User: The target is a recombinase family protein from Enterococcus.

Target sequence: MKYGYVRVSTRSQFEKETYLKQIEILKAEGVLEDNIFIENVSGKNTKDRPVFNNLIEILKENDTLIVTKLDRLARNTADALKIAELLTSKNITLNILNMGILDNKPSGKLMFTMFSAFAEFERNLIAERMLEGREYKRQNDLD

Starting binder: SLERRYREFKRTLRPLFEEAKRYFREHSSPEQREEDFELVERLYSQFLEMGEERFERYRELERRR

All structures and changes in binding here are computed predictions, unconfirmed by measurement.

Binder Phe9 rests against target Ala117, Phe118 and Phe121. What does Phe9 to Val do?

Expert: It is expected to reduce affinity sharply, and no reliable bound pose emerges. Valine is probably too short to cover the patch that the aromatic ring spans. The starting design remains the running best.

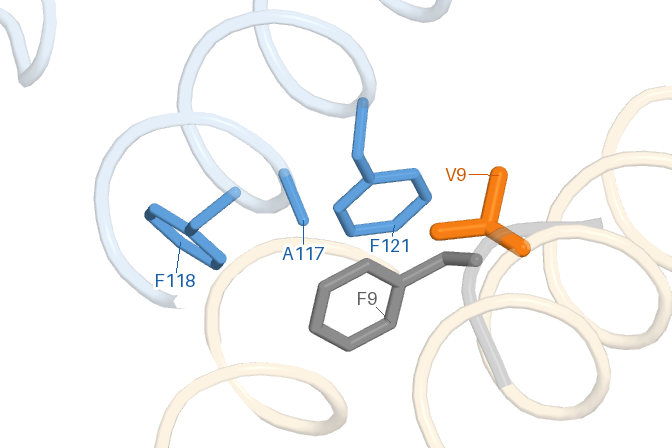
Phe9 to Val laid onto the earlier pose, with the old side chain gray, the new one orange, and target Ala117, Phe118 and Phe121 blue. Here and below, any dashes link polar atoms that lie close in one sampled model; the text follows the consensus of the predictions, so the two can differ.

User: What about Phe17 to Tyr, Phe47 to His and Tyr58 to Phe together? Phe17 grazes target Met114, Phe47 contacts target Met99, Met111, Met114, Phe115 and Phe118, and Tyr58 meets target Leu125, Ile126 and Arg129.

Expert: The modelled interface deteriorates greatly. Tyr17 still grazes Met114, but His47 keeps only Met111 and Met114, Phe58 loses Arg129, and binder Gln46 loses its hydrogen bond to the target's Asn98 backbone. Polar histidine may suit that hydrophobic patch poorly, though its effect is not isolated.

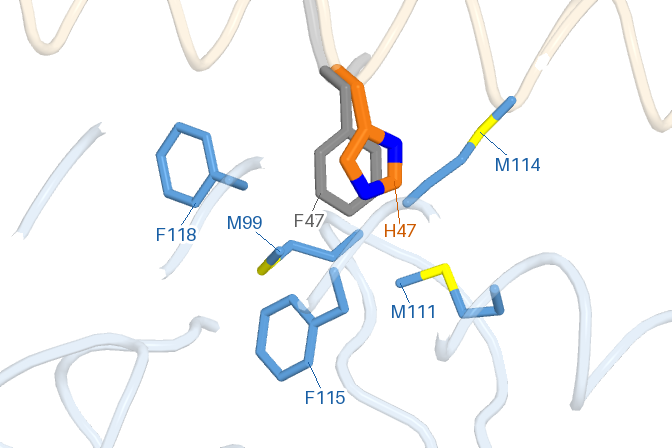
Phe47 to His, with target Met99, Met111, Met114, Phe115 and Phe118.

User: Another variant combines Leu13 to Ile, Val40 to Trp and Phe55 to Arg. Leu13 touches target Met114, Val40 touches target Leu110, and Phe55 brushes target Phe121 and Leu125. How does it fare?

Expert: Predicted affinity falls steeply, and the binder cannot be placed with confidence. Tryptophan may be too bulky for valine's space, but the other substitutions could also contribute.

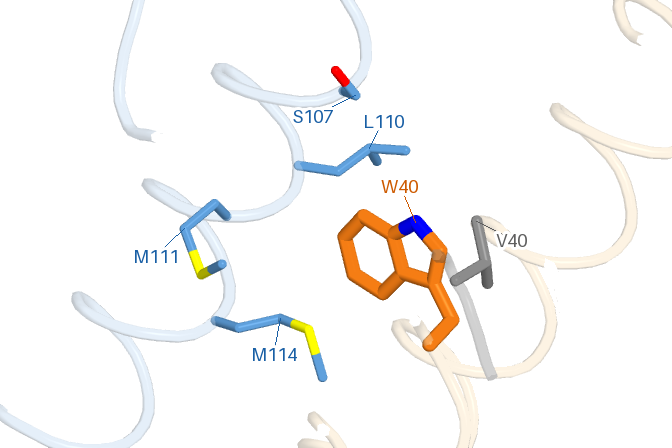
Val40 to Trp, with target Ser107, Leu110, Met111 and Met114.

User: The backbone of binder Ser1 hydrogen-bonds to target Glu128. What happens with Ser1 to Asn?

Expert: A large reduction in affinity is expected. The hydrogen bond persists, while binder Phe9 loses contact with target Ala117. These small differences do not explain so large an effect.

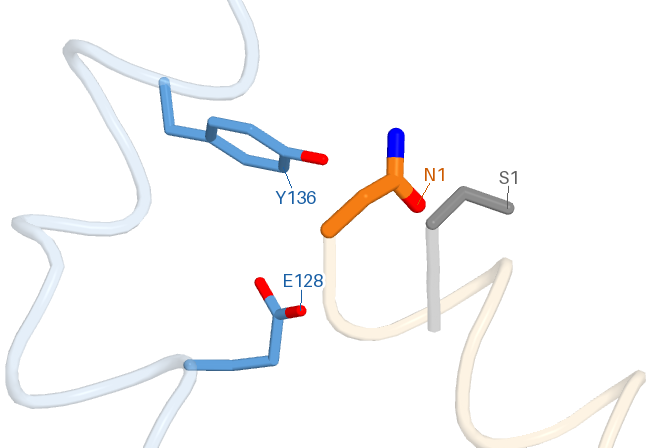
Ser1 to Asn, with target Glu128 and Tyr136.

User: And Phe55 to Lys alone, where the ring lightly touches target Phe121 and Leu125?

Expert: The modelled interface deteriorates. Lys55 grazes only Leu125. Elsewhere, binder Arg5 gains target Leu125, and binder Leu2 loses target Glu128. A charged side chain may be a poorer neighbour for this hydrophobic edge.

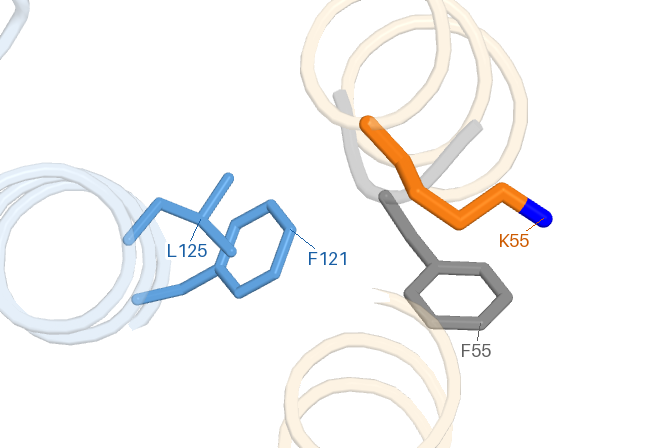
Phe55 to Lys, with target Phe121 and Leu125.

User: Consider Leu16 to Tyr, Tyr44 to Val and Arg54 to Leu. Leu16 contacts target Thr113, and Tyr44 has no stable partner. Arg54 lies against target Phe118 and Leu125 and forms a salt bridge with target Glu122.

Expert: Together they are expected to reduce affinity greatly, leaving no dependable pose. Leucine cannot form the salt bridge, which is one plausible cause among the three changes.

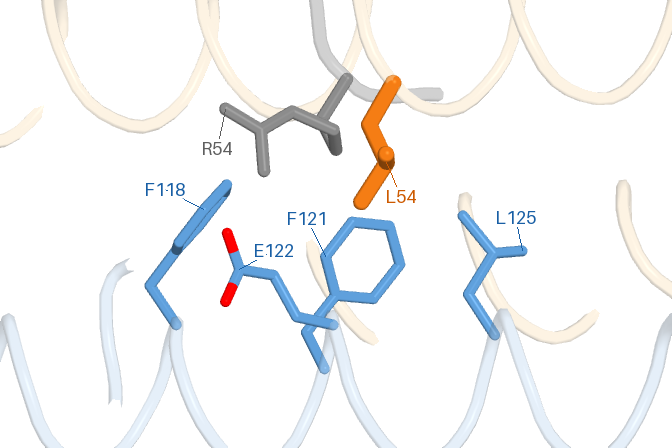
Arg54 to Leu, with target Phe118, Phe121, Glu122 and Leu125.

User: What of Val40 to Ala, Leu43 to Val and Phe47 to Ala? On the target, Val40 meets Leu110, Leu43 meets Met111, and Phe47 meets the cluster of methionines and phenylalanines.

Expert: The modelled interface deteriorates severely, and the binder's placement becomes uncertain. Shrinking three side chains along the second helix probably strips away much of its hydrophobic contact, although their shares cannot be separated.

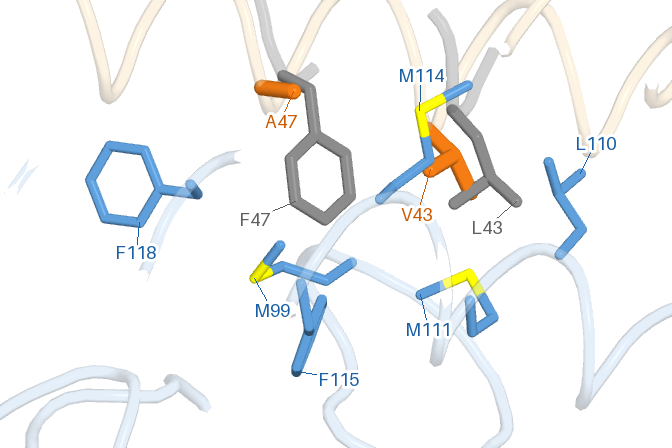
Phe47 to Ala and Leu43 to Val, with target Met99, Leu110, Met111, Met114, Phe115 and Phe118.

User: Suppose Val40 to Ile, Arg54 to Ala and Phe55 to Tyr come together. On the target, Val40 touches Leu110, Arg54 engages Phe118, Glu122 and Leu125, and Phe55 skims Phe121 and Leu125.

Expert: This variant is expected to reduce affinity. Ile40 and Tyr55 keep the earlier contacts, whereas Ala54 has no salt bridge and only grazes Phe118, Phe121 and Leu125. Losing arginine's reach and charge is the likeliest cause, though it is not isolated.

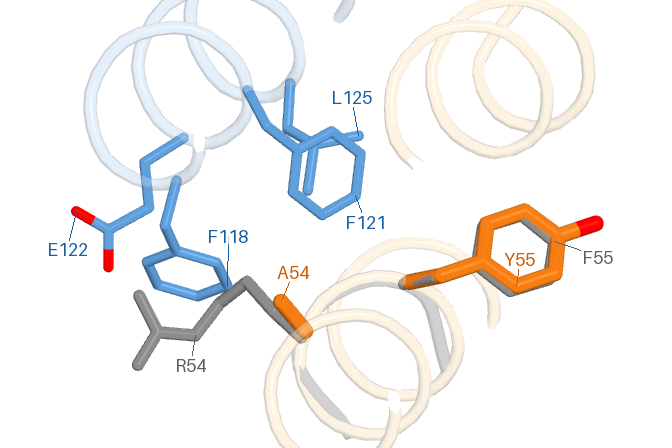
Arg54 to Ala and Phe55 to Tyr, with target Phe118, Phe121, Glu122 and Leu125.

User: Binder Tyr23 sits against target Pro106. How does Tyr23 to Ile compare?

Expert: Predicted affinity drops. Ile23 makes no lasting contact with the target. Aromatic rings often stack well on proline, and the shorter, branched isoleucine seems unable to reach it.

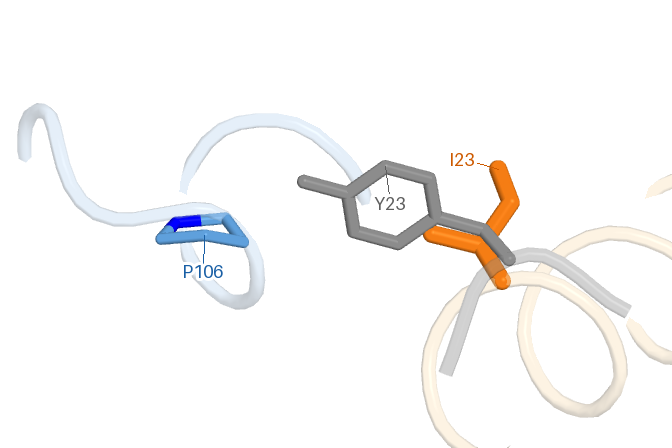
Tyr23 to Ile, with target Pro106.

User: What about Val40 to Thr, at the contact with target Leu110?

Expert: Expected affinity is essentially unchanged, so the starting design stays the running best. Thr40 still touches Leu110, probably because threonine is shaped much like valine.

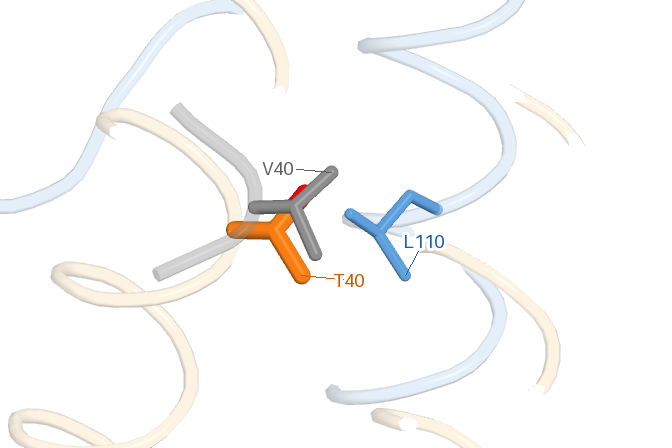
Val40 to Thr, with target Leu110.

User: Binder Leu43, on the second helix, contacts target Met111. What does Leu43 to Tyr do?

Expert: It is expected to enhance affinity, and this variant becomes the running best. Tyr43 keeps Met111, adds target Gly100 and Leu110, and hydrogen-bonds to the backbone of target Ile101. Binder Leu16 and Tyr44 also gain contact with target Met114. Tyrosine likely fits because its ring covers hydrophobic surface while its hydroxyl reaches a polar backbone group.

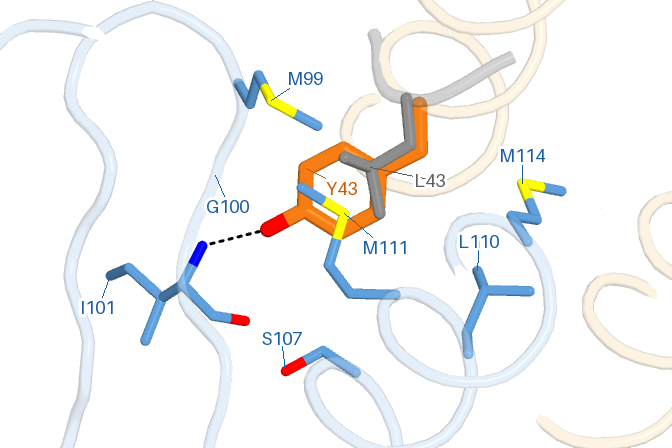
Leu43 to Tyr, with target residues including Gly100, Ile101, Leu110 and Met111.

User: With Tyr43 carried forward, what about Gly51 to Met? The glycine only just reaches target Phe118 and Phe121.

Expert: The modelled interface deteriorates. Met51 presses against Phe118, and the pose shifts. Binder Leu2 gains target Leu125, and binder Phe17 gains target Leu110 and Met114. However, binder Ser1 loses its hydrogen bond to target Glu128, and binder Arg5 loses target Phe121 and Asn124. The helices may approach too closely here to admit a long side chain.

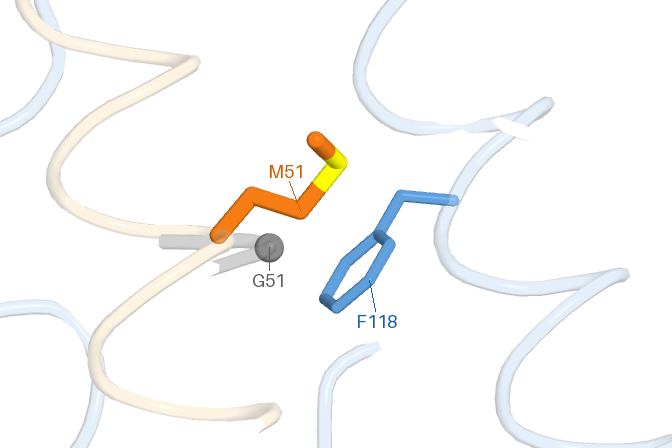
Gly51 to Met, with target Phe118 and the old binder laid onto the new pose.

User: Binder Arg54 pairs with target Glu122 and lies along target Phe118 and Leu125. What follows from Arg54 to Tyr?

Expert: Affinity is expected to fall greatly, and no trustworthy pose is found. Arginine offers a flexible stem for hydrophobic contact and a positive tip for glutamate, a combination that a rigid, neutral ring probably cannot replace.

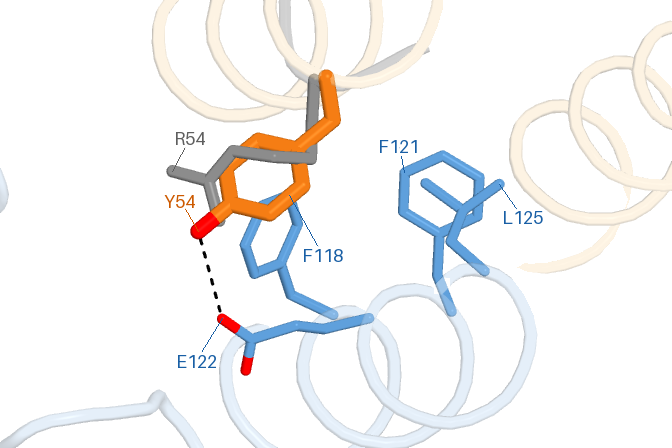
Arg54 to Tyr, with target Phe118, Phe121, Glu122 and Leu125.

User: In the running best, Arg4 only brushes target Glu128. What about Arg4 to Gln?

Expert: The modelled interface is about as good as before, and the substitution is not carried forward. Gln4 has no stable target contact, suggesting that arginine's light touch adds little.

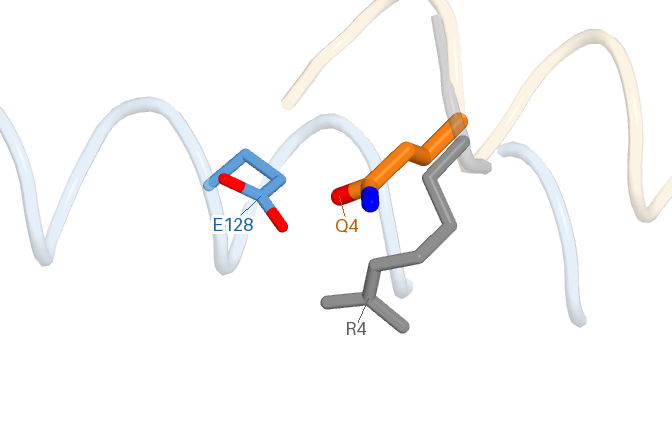
Arg4 to Gln, with target Glu128.

User: Take Phe9 to Tyr, Glu18 to Arg and Gln46 to Leu. Phe9 covers target Ala117, Phe118 and Phe121, Glu18 has no lasting target partner, and Gln46 touches target Met99.

Expert: The modelled interface improves, and all three join Tyr43 in the running best. Tyr9 covers the same patch, Arg18 still lacks a partner, and Leu46 stays against Met99. Leucine may suit methionine better than polar glutamine does, while tyrosine preserves the aromatic ring. The unchanged contacts do not reveal which substitution helps.

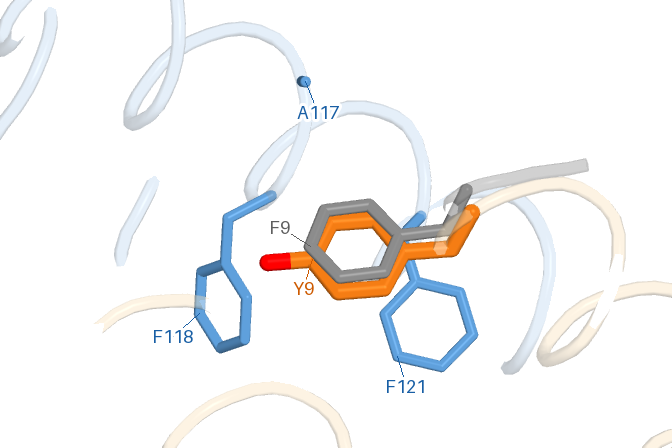
Phe9 to Tyr, with target Ala117, Phe118 and Phe121.

User: From there, what about Leu13 to Thr, Tyr23 to Asn and Gly51 to Ala? On the target, Leu13 contacts Met114, Tyr23 contacts Pro106, and Gly51 skims Phe118 and Phe121.

Expert: The combination is expected to reduce affinity. Thr13 keeps Met114 and Ala51 settles against both phenylalanines, but Asn23 loses Pro106 and binder Leu16 loses Met114. Removing the ring at position 23 may matter, as it seems to with isoleucine, though the other substitutions could contribute.

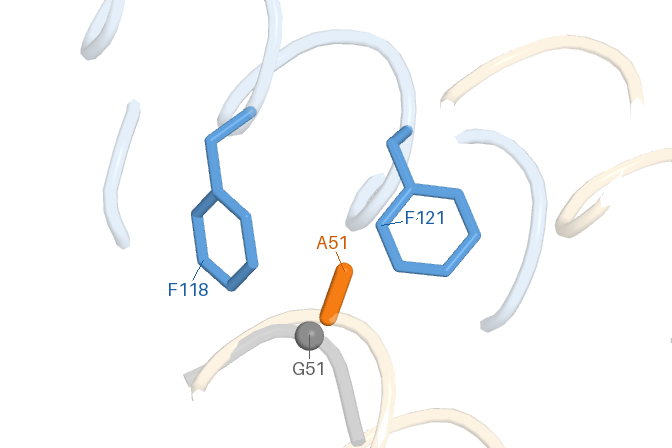
Gly51 to Ala, with target Phe118 and Phe121.

User: How do Tyr9 to Leu, Gly51 to Val and Arg54 to Tyr fare together? On the target, Tyr9 covers Ala117, Phe118 and Phe121, Gly51 grazes those two rings, and Arg54 engages Phe118, Glu122 and Leu125.

Expert: The modelled interface deteriorates drastically, with no reliable pose, so the running best stands. Arg54 to Tyr has a similar effect alone and may be sufficient. Losing the ring at position 9 and crowding position 51 could add to it.

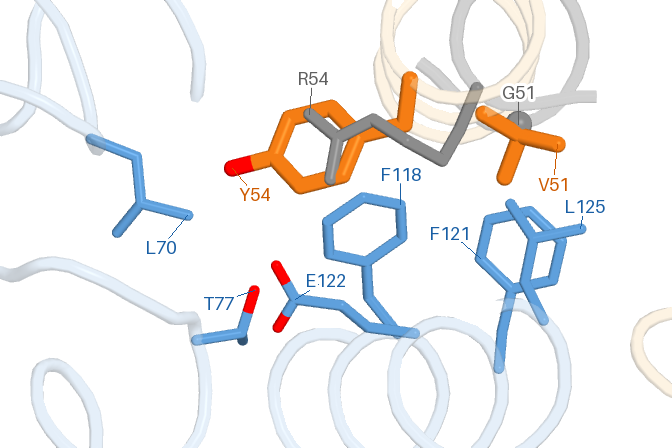
Arg54 to Tyr and Gly51 to Val, with target residues including Phe118, Phe121, Glu122 and Leu125.

User: Which design is best overall?

Expert: It carries Phe9 to Tyr, Glu18 to Arg, Leu43 to Tyr and Gln46 to Leu. Its interface is confidently modelled, and its predicted affinity is far higher than the starting design's.

Final binder: SLERRYREYKRTLRPLFREAKRYFREHSSPEQREEDFELVERYYSLFLEMGEERFERYRELERRR

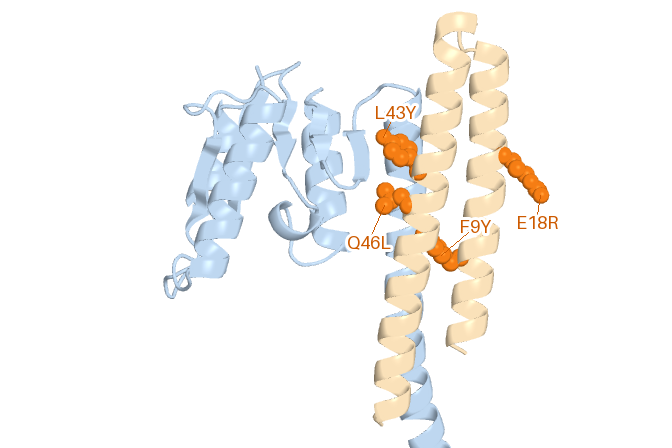
The whole final complex, with the target pale blue, the binder pale orange and the side chains that differ from the start as orange spheres.

User: What does this target want from a binder?

Expert: The predictions favor hydrophobic and aromatic side chains along the target helix that runs from Pro106 past Leu125. On the binder, that means Phe or Tyr at position 9, a ring at 23 against the proline, and probably Phe at 47 among the methionines and phenylalanines. Leucines at 13, 16 and 46 and Tyr58 extend this surface, though their separate contributions are unknown.

They also favor side chains that combine packing with a polar partner: binder Tyr43 with the target's Ile101 backbone, and binder Arg54 with target Glu122. Binder position 40 accepts compact Val or Thr, and position 4 tolerates Gln.

The predictions argue against shrinking the central hydrophobic side chains, replacing Arg54, adding a long side chain at Gly51 or putting a positive charge at position 55. They also prefer Ser to Asn at position 1, for reasons the contacts leave unclear.